The target is an anti-sigma factor antagonist from Planosporangium: MSGLQREKIMAGVITRADPVRSTTTIELHGEFDLAAVDHLRHALVETIMRDRPGHLTVHLSAVTFMDSTCVGTLVAAYQTADDVGVGFSVTGAQPFLTRVLATSGLHQLFAGHHSA

The starting binder is a nanobody (VHH): QVQLVESGGGSVQAGGSLRLSCAASGSTDGIRSMGWFRQAPGKEREGVAALLRRSGYLYYANSVKGRFTVSLDNAKNTVYLQMNSLKPEDTALYYCAATIVRRGSSGGVERTTYWGQGTQVTVSA

Here is the predicted structure of the unmutated complex.
């Protein structure tokens, strides 16, 4: 039975826009590794570059794993948003991921979200 | 202040080509990115192509990839959009945008996006 219960790791990306507030939220679910990197990058870049909201928030509460390639994709998205004037924040990261994101140059994104 | 003036729009048959220009004037030193957006009747405005100066990254929407090319002439402060293999679905009002970073009066960094007035592109079947 253990082999039949081995989960296929599925990275989920759900985008929710609020045009009235000019905000978009991207909810990430599951494990993010090399197999998910193109899907993650595409979702982030299309939101930032095509939709150009006033602010993009990435919710990480359901992320159970993120490898260095996908972390780098988040860093690149932050830099892209900064270059085009889109506000960018991350929320809900579990402790293991908060540490990884802070050491990857995303520490300023957490100043207002983790002090509470 | 920065002013952006688009030109080069017009009507063409499907399969044709157009080249849009966007001339930037004023205080252009802090330009962080320049790009093109479009809005068709009844649709939301969407990003089409952009150039990011810090990374050198070129963005193209999937619907135009391989057909459109964005480029910059620094001597003229002008960004171009070369549009090839045009389709009726490309019909829209095309806008130039530039994001500029400046120090604000309070000492912080301010980011402002300037928009052009738009130039019409019409592609007939």
């Amino acid at each position: 039975m253990s082999g039949l219960q081995r989960e296929k790791i599925m990275a989920g990306v759900i985008t929710r826009a609020d045009p009235v507030r000019s905000t978009t939220t991207i909810e990430l679910h599951g494990e993010f590794d090399l197999a998910a990197v193109d899907h993650l990058r595409h979702a982030l870049v299309e939101t930032i570059m095509r939709d150009r909201p006033g602010h993009l928030t990435v919710h990480l509460s359901a992320v159970t794993f993120m490898d260095s390639t996908c972390v780098g994709t988040l860093v690149a998205a932050y830099q892209t948003a900064d270059d085009v004037g889109v506000g960018f924040s991350v929320t809900g990261a579990q402790p293991f991921l908060t540490r990884v994101l802070a050491t990857s140059g995303l520490h300023q994104l957490f100043a207002g979200h983790h002090s509470a | 202040q920065v002013q952006l003036v688009e030109s080069g729009g017009g009507s063409v048959q499907a399969g044709g080509s157009l080249r849009l220009s966007c001339a930037a004037s004023g205080s252009t030193d802090g330009i962080r990115s320049m790009g093109w957006f479009r809005q068709a009747p009844g649709k939301e405005r969407e990003g089409v192509a952009a150039l990011l100066r810090r990374s050198g990254y070129l963005y193209y929407a999937n619907s135009v990839k391989g057909r459109f090319t964005v480029s910059l002439d620094n001597a003229k402060n002008t960004v171009y959009l070369q549009m090839n293999s045009l389709k009726p679905e490309d019909t829209a009002l095309y806008y130039c945008a530039a994001t500029i970073v400046r120090r604000g009066s309070s000492g912080g960094v301010e980011r402002t996006t300037y928009w052009g007035q738009g130039t019409q592109v019409t592609v007939s079947a």

The site has two mostly helical stretches. One carries target H42, V45, E46, M49 and R50, the other Q79, T80, D82, D83 and V84, and loops add P19, R52 and G85. Numbering runs sequentially along each chain, with no antibody scheme. The structures and binding effects here are a prediction model's plausible guesses, and none has been measured.

At the start, binder R32 and R54 each form salt bridges with target D82 and D83, and binder R111 bridges to D82. Binder S33, T99 and R111 hydrogen-bond to the target backbone nearby, while binder L52 rests against target T80 and D83. On the other stretch, binder Y59 lies across target V45, E46 and M49. The framework also takes part: its F37 meets target R52, and its E46 and G47 meet target R50.

## Round 1: positions 32 and 59

The binder swaps R32→K and Y59→E are expected to give a much weaker binder. R32 pairs with both target aspartates, and Y59 hydrogen-bonds to target E46 while covering V45 and M49. The variant cannot be placed reliably, so its contacts are unknown. A glutamate would plausibly repel target E46 and leave the nonpolar patch exposed. The starting sequence remains the working design.

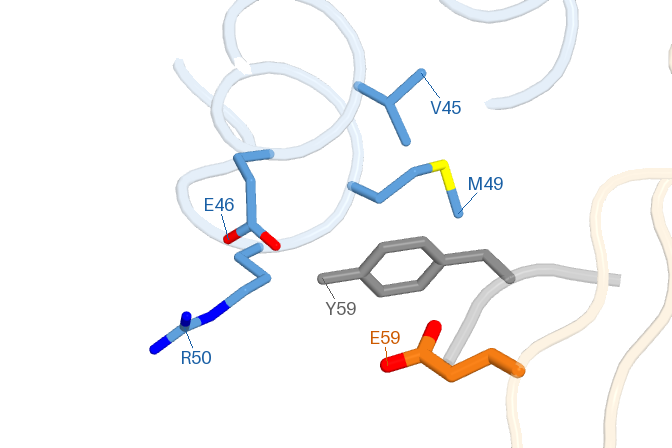
Y59→E beside target V45, E46, M49 and R50, with the old side chain gray, the new one orange and target residues blue. Here and below, any dashes link polar atoms that lie close in one sampled model; the description keeps to bonds found in a majority of the models.

## Round 2: positions 54, 99 and 111

With R54→I, T99→R and R111→I, the prediction is again a far weaker binder. No dependable pose emerges, but isoleucine cannot replace the salt bridges that R54 and R111 make to the target aspartates. T99 sits close enough to hydrogen-bond to the backbone of target V84, so arginine may be too large there.

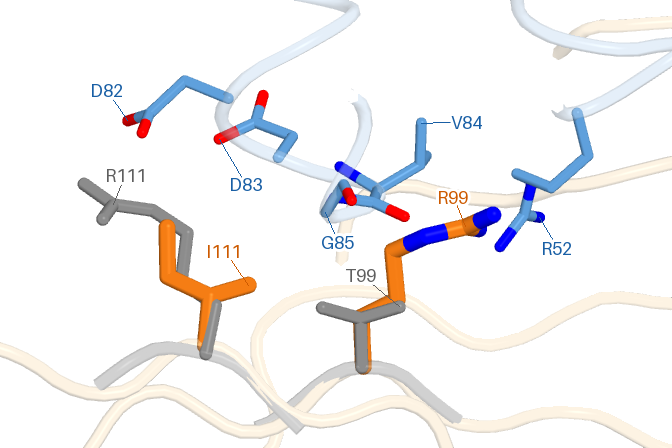
T99→R and R111→I, overlaid on the earlier pose, near target R52 and D82 through G85.

## Round 3: positions 32 and 113

Pairing R32→K with T113→I is expected to make a weaker binder. K32 still touches target D83 but loses both salt bridges, and I113 gives up threonine's marginal contact with target R52 and V84. Elsewhere, binder R54 loses its bridge to target D82, while binder Y59 gains contact with target R50.

Positive charge alone seems insufficient at position 32, perhaps because arginine's broad guanidinium group spans two carboxylates more easily than lysine's amine. This smaller setback also suggests that R32→K does not explain all of round 1.

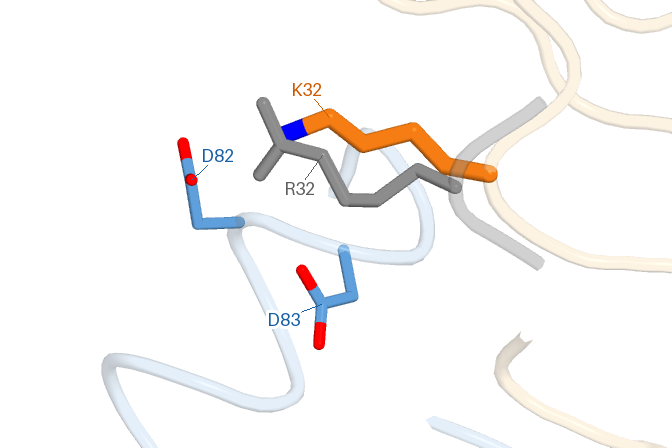
R32→K next to target D82 and D83.

## Round 4: positions 32 and 33

R32→Y and S33→H, neighbors in CDR1, yield what is modelled as a much weaker binder. The original pair supplies salt bridges to the target aspartates and a hydrogen bond to the D83 backbone. The new contacts are uncertain, though lost charge and a ring crowding the serine's space are both reasonable explanations.

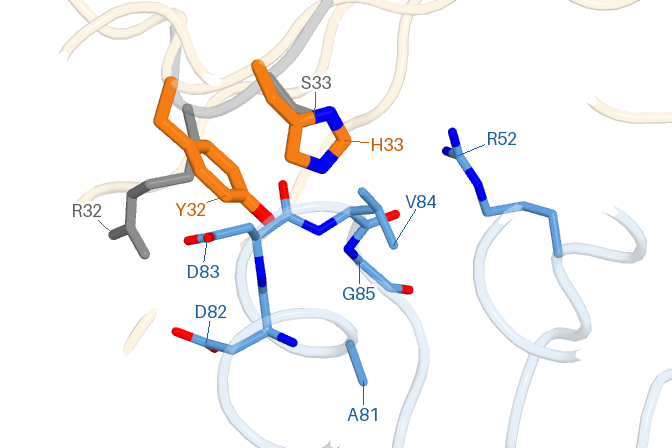
R32→Y and S33→H, overlaid on the earlier pose, with target R52 and A81 through G85.

## Round 5: positions 52, 54 and 59

Three CDR2 swaps, L52→Q, R54→K and Y59→W, are predicted to leave a far weaker binder. Glutamine brings polarity where leucine packs against target T80 and D83, and lysine alters the group facing the aspartates. Tryptophan stays aromatic but is larger and lacks tyrosine's hydroxyl for target E46. Without a credible pose, any of these could be responsible.

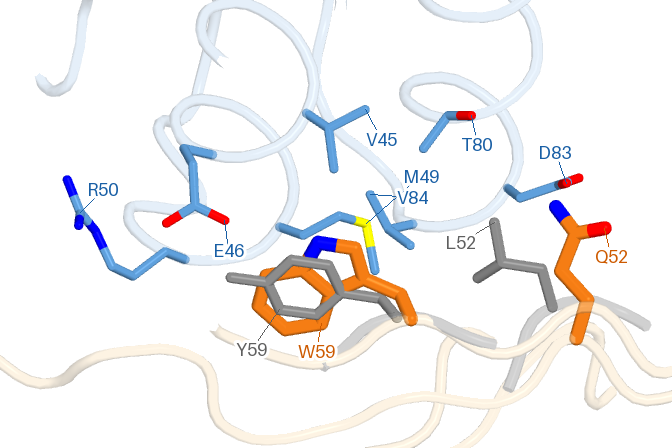
Y59→W and L52→Q on the earlier pose, near target V45, E46, M49, T80 and D83.

## Round 6: positions 32 and 111

After R32→N and R111→M, the nanobody is expected to be a much weaker binder. Both arginines bridge to target D82, and R111 also bonds to its backbone and touches G85. The variant's position is unresolved. Methionine could preserve some packing, but neither replacement offers a charge to the acidic patch.

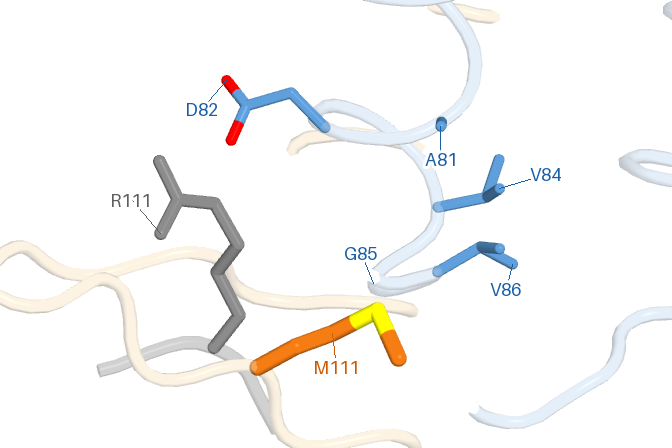
R111→M on the earlier pose, beside target A81, D82, V84, G85 and V86.

## Round 7: positions 59 and 99

Y59→D with T99→K gives a far weaker predicted binder. No trustworthy complex is available to inspect. Aspartate is probably too short to cover target V45 and M49, and it shares the charge of target E46. Lysine, like arginine in round 2, puts a long cation where compact threonine fits against target V84.

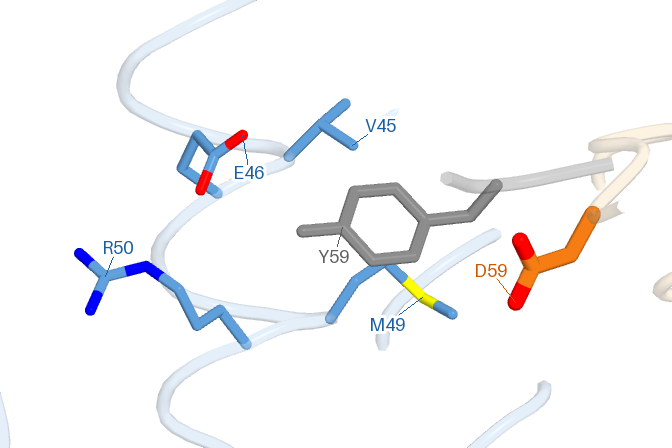
Y59→D facing target V45, E46, M49 and R50.

## Round 8: positions 32, 54 and 59

Combining R32→V, R54→K and Y59→R is expected to produce a much weaker binder. Valine cannot keep R32's salt bridges, and lysine may not reproduce those of R54. Arginine at 59 could in principle pair with target E46, but the variant finds no settled pose to support that idea.

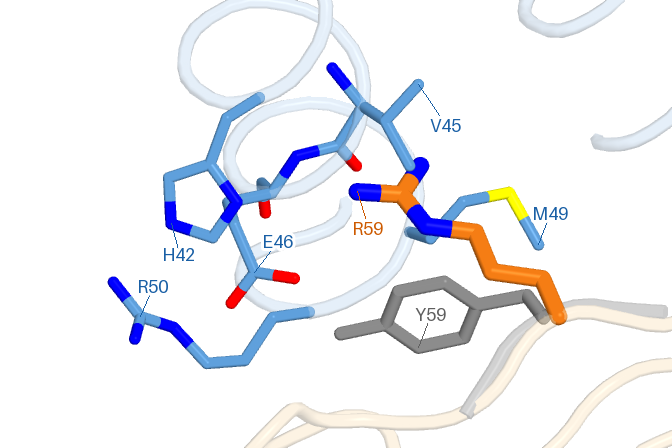
Y59→R on the earlier pose, among target H42, V45, E46, M49 and R50.

## Round 9: positions 52, 59 and 111

The set L52→I, Y59→D and R111→M also comes out as a far weaker binder in the prediction. It removes the ring lying on target V45 and M49 and a salt bridge to target D82, and the new arrangement is unclear. With both halves of the site affected, little can be learned about the mild isoleucine swap.

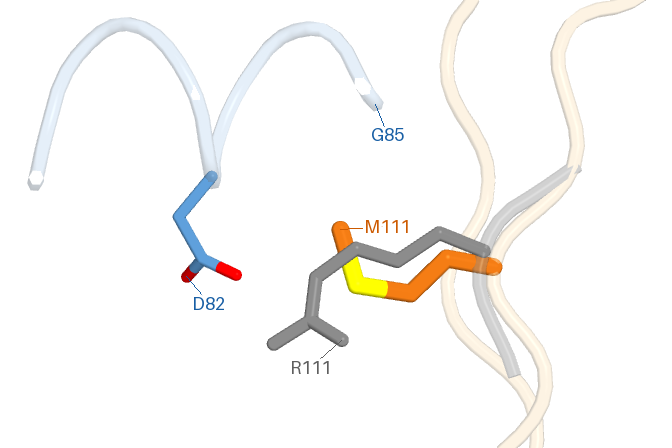
R111→M, overlaid on the earlier pose, with target D82 and G85.

## Round 10: positions 52, 54 and 113

Carrying L52→R, R54→K and T113→F, the design is expected to be a much weaker binder. Extra positive charge near target D83 might look attractive, but it costs leucine's packing there. Phenylalanine adds bulk where T113 only grazes target R52 and V84. These explanations stay tentative because no reliable pose is found.

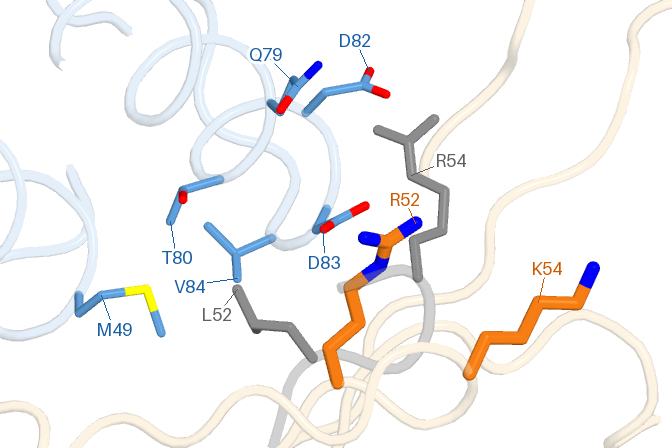
L52→R and R54→K on the earlier pose, near target M49, T80, D82 and D83.

## Round 11: positions 52, 54 and 59

For L52→G, R54→Y and Y59→L, the forecast is a far weaker binder. Glycine has no side chain to lay on target T80, tyrosine cannot form salt bridges with the aspartates, and leucine's side chain cannot hydrogen-bond to target E46. What forms instead is undetermined.

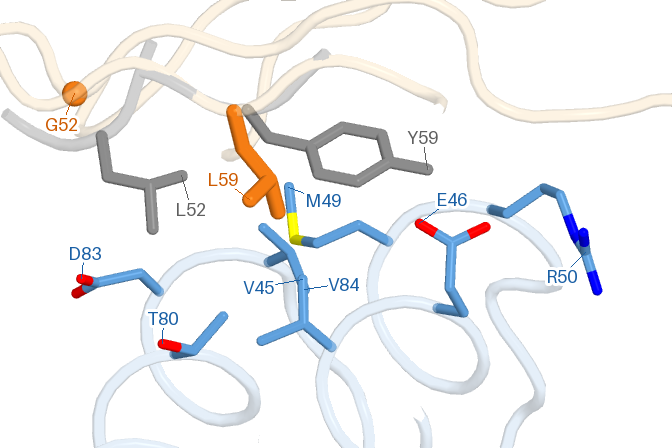
Y59→L and L52→G on the earlier pose, with target V45, E46, M49, T80 and D83.

## Round 12: positions 52 and 111

L52→P and R111→N together are expected to make a much weaker binder. The variant lacks a convincing placement. Proline may distort CDR2 where leucine meets target T80 and D83, while short, neutral asparagine cannot sustain the salt bridge to target D82.

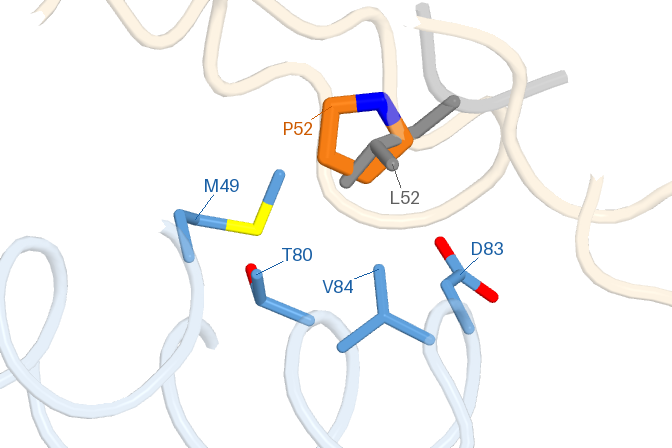
L52→P near target M49, T80, D83 and V84.

## Round 13: positions 101 and 102

With V101→S and R102→E in CDR3, the nanobody is expected to be a stronger binder. Neither position holds a consistent target contact before or after, and binder R54 loses its bridge to target D82, so the contacts do not explain the gain. An effect on loop shape is possible. Both swaps enter the working design.

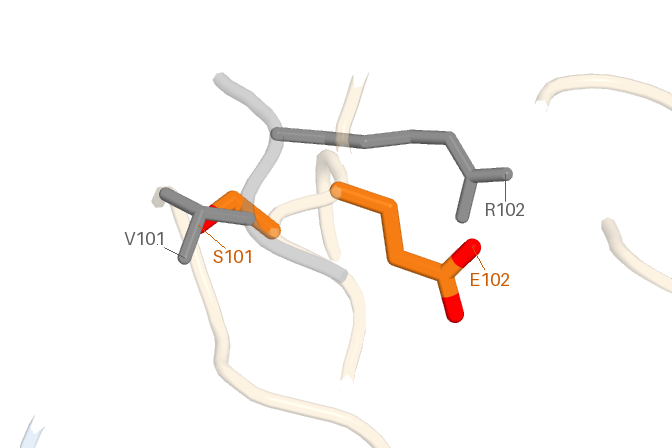
V101→S and R102→E, with no target residue close enough to draw.

## Round 14: positions 52 and 57

Adding L52→F and Y57→A gives a much weaker predicted binder than the new working design. Phenylalanine may overfill leucine's place against target T80 and D83. Y57 only brushes target V45, though its ring could help support CDR2. The variant has no clear pose, and neither swap is kept.

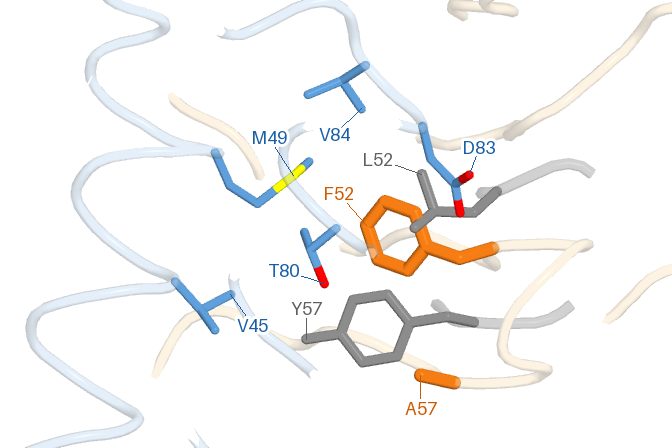
L52→F and Y57→A near target V45, M49, T80, D83 and V84.

## Round 15: positions 29, 55 and 110

D29→S, S55→T and E110→V, one in each CDR, are expected to make a stronger binder. None of these residues, old or new, touches the target steadily. Binder R54 gains packing against target D83 as binder R32 loses it. Removing two negative charges may ease the approach to the acidic patch, but no swap is tested alone. All three are kept.

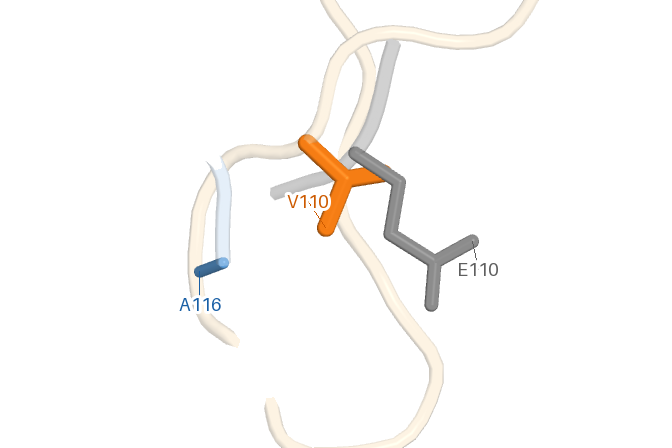
E110→V with target A116.

## The resulting design

The best design carries D29→S, S55→T, V101→S, R102→E and E110→V, and is expected to be a much stronger binder than the start.

Its sequence is: QVQLVESGGGSVQAGGSLRLSCAASGSTSGIRSMGWFRQAPGKEREGVAALLRRTGYLYYANSVKGRFTVSLDNAKNTVYLQMNSLKPEDTALYYCAATISERGSSGGVVRTTYWGQGTQVTVSA

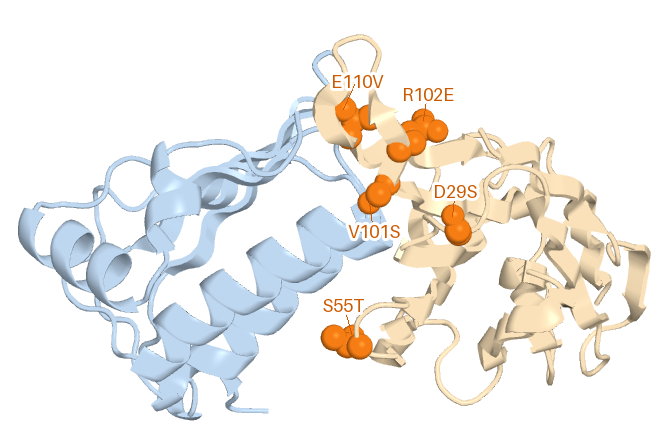
The whole complex, with the target pale blue, the binder pale orange and side chains that differ from the start as orange spheres.

## What the target wants

The predictions favor arginines around target D82 and D83: binder R32 bridges to both, R54 to D83 and R111 to D82. They favor small polar residues at binder 33 and 99 for backbone hydrogen bonds, leucine at 52 against target T80 and D83, and tyrosine at 59 to cover target V45 and M49 while bonding to E46. Framework F37 packs against target R52, and framework G47 pairs backbone to backbone with target R50.

They disfavor replacing those arginines, even with lysine, enlarging 33 or 99, and every tested alternative at 52 or 59, including acids facing target E46. Because swaps always come in groups, each position's requirement is an inference. The predicted gains come from keeping this core and varying CDR positions that make no steady contact with the target.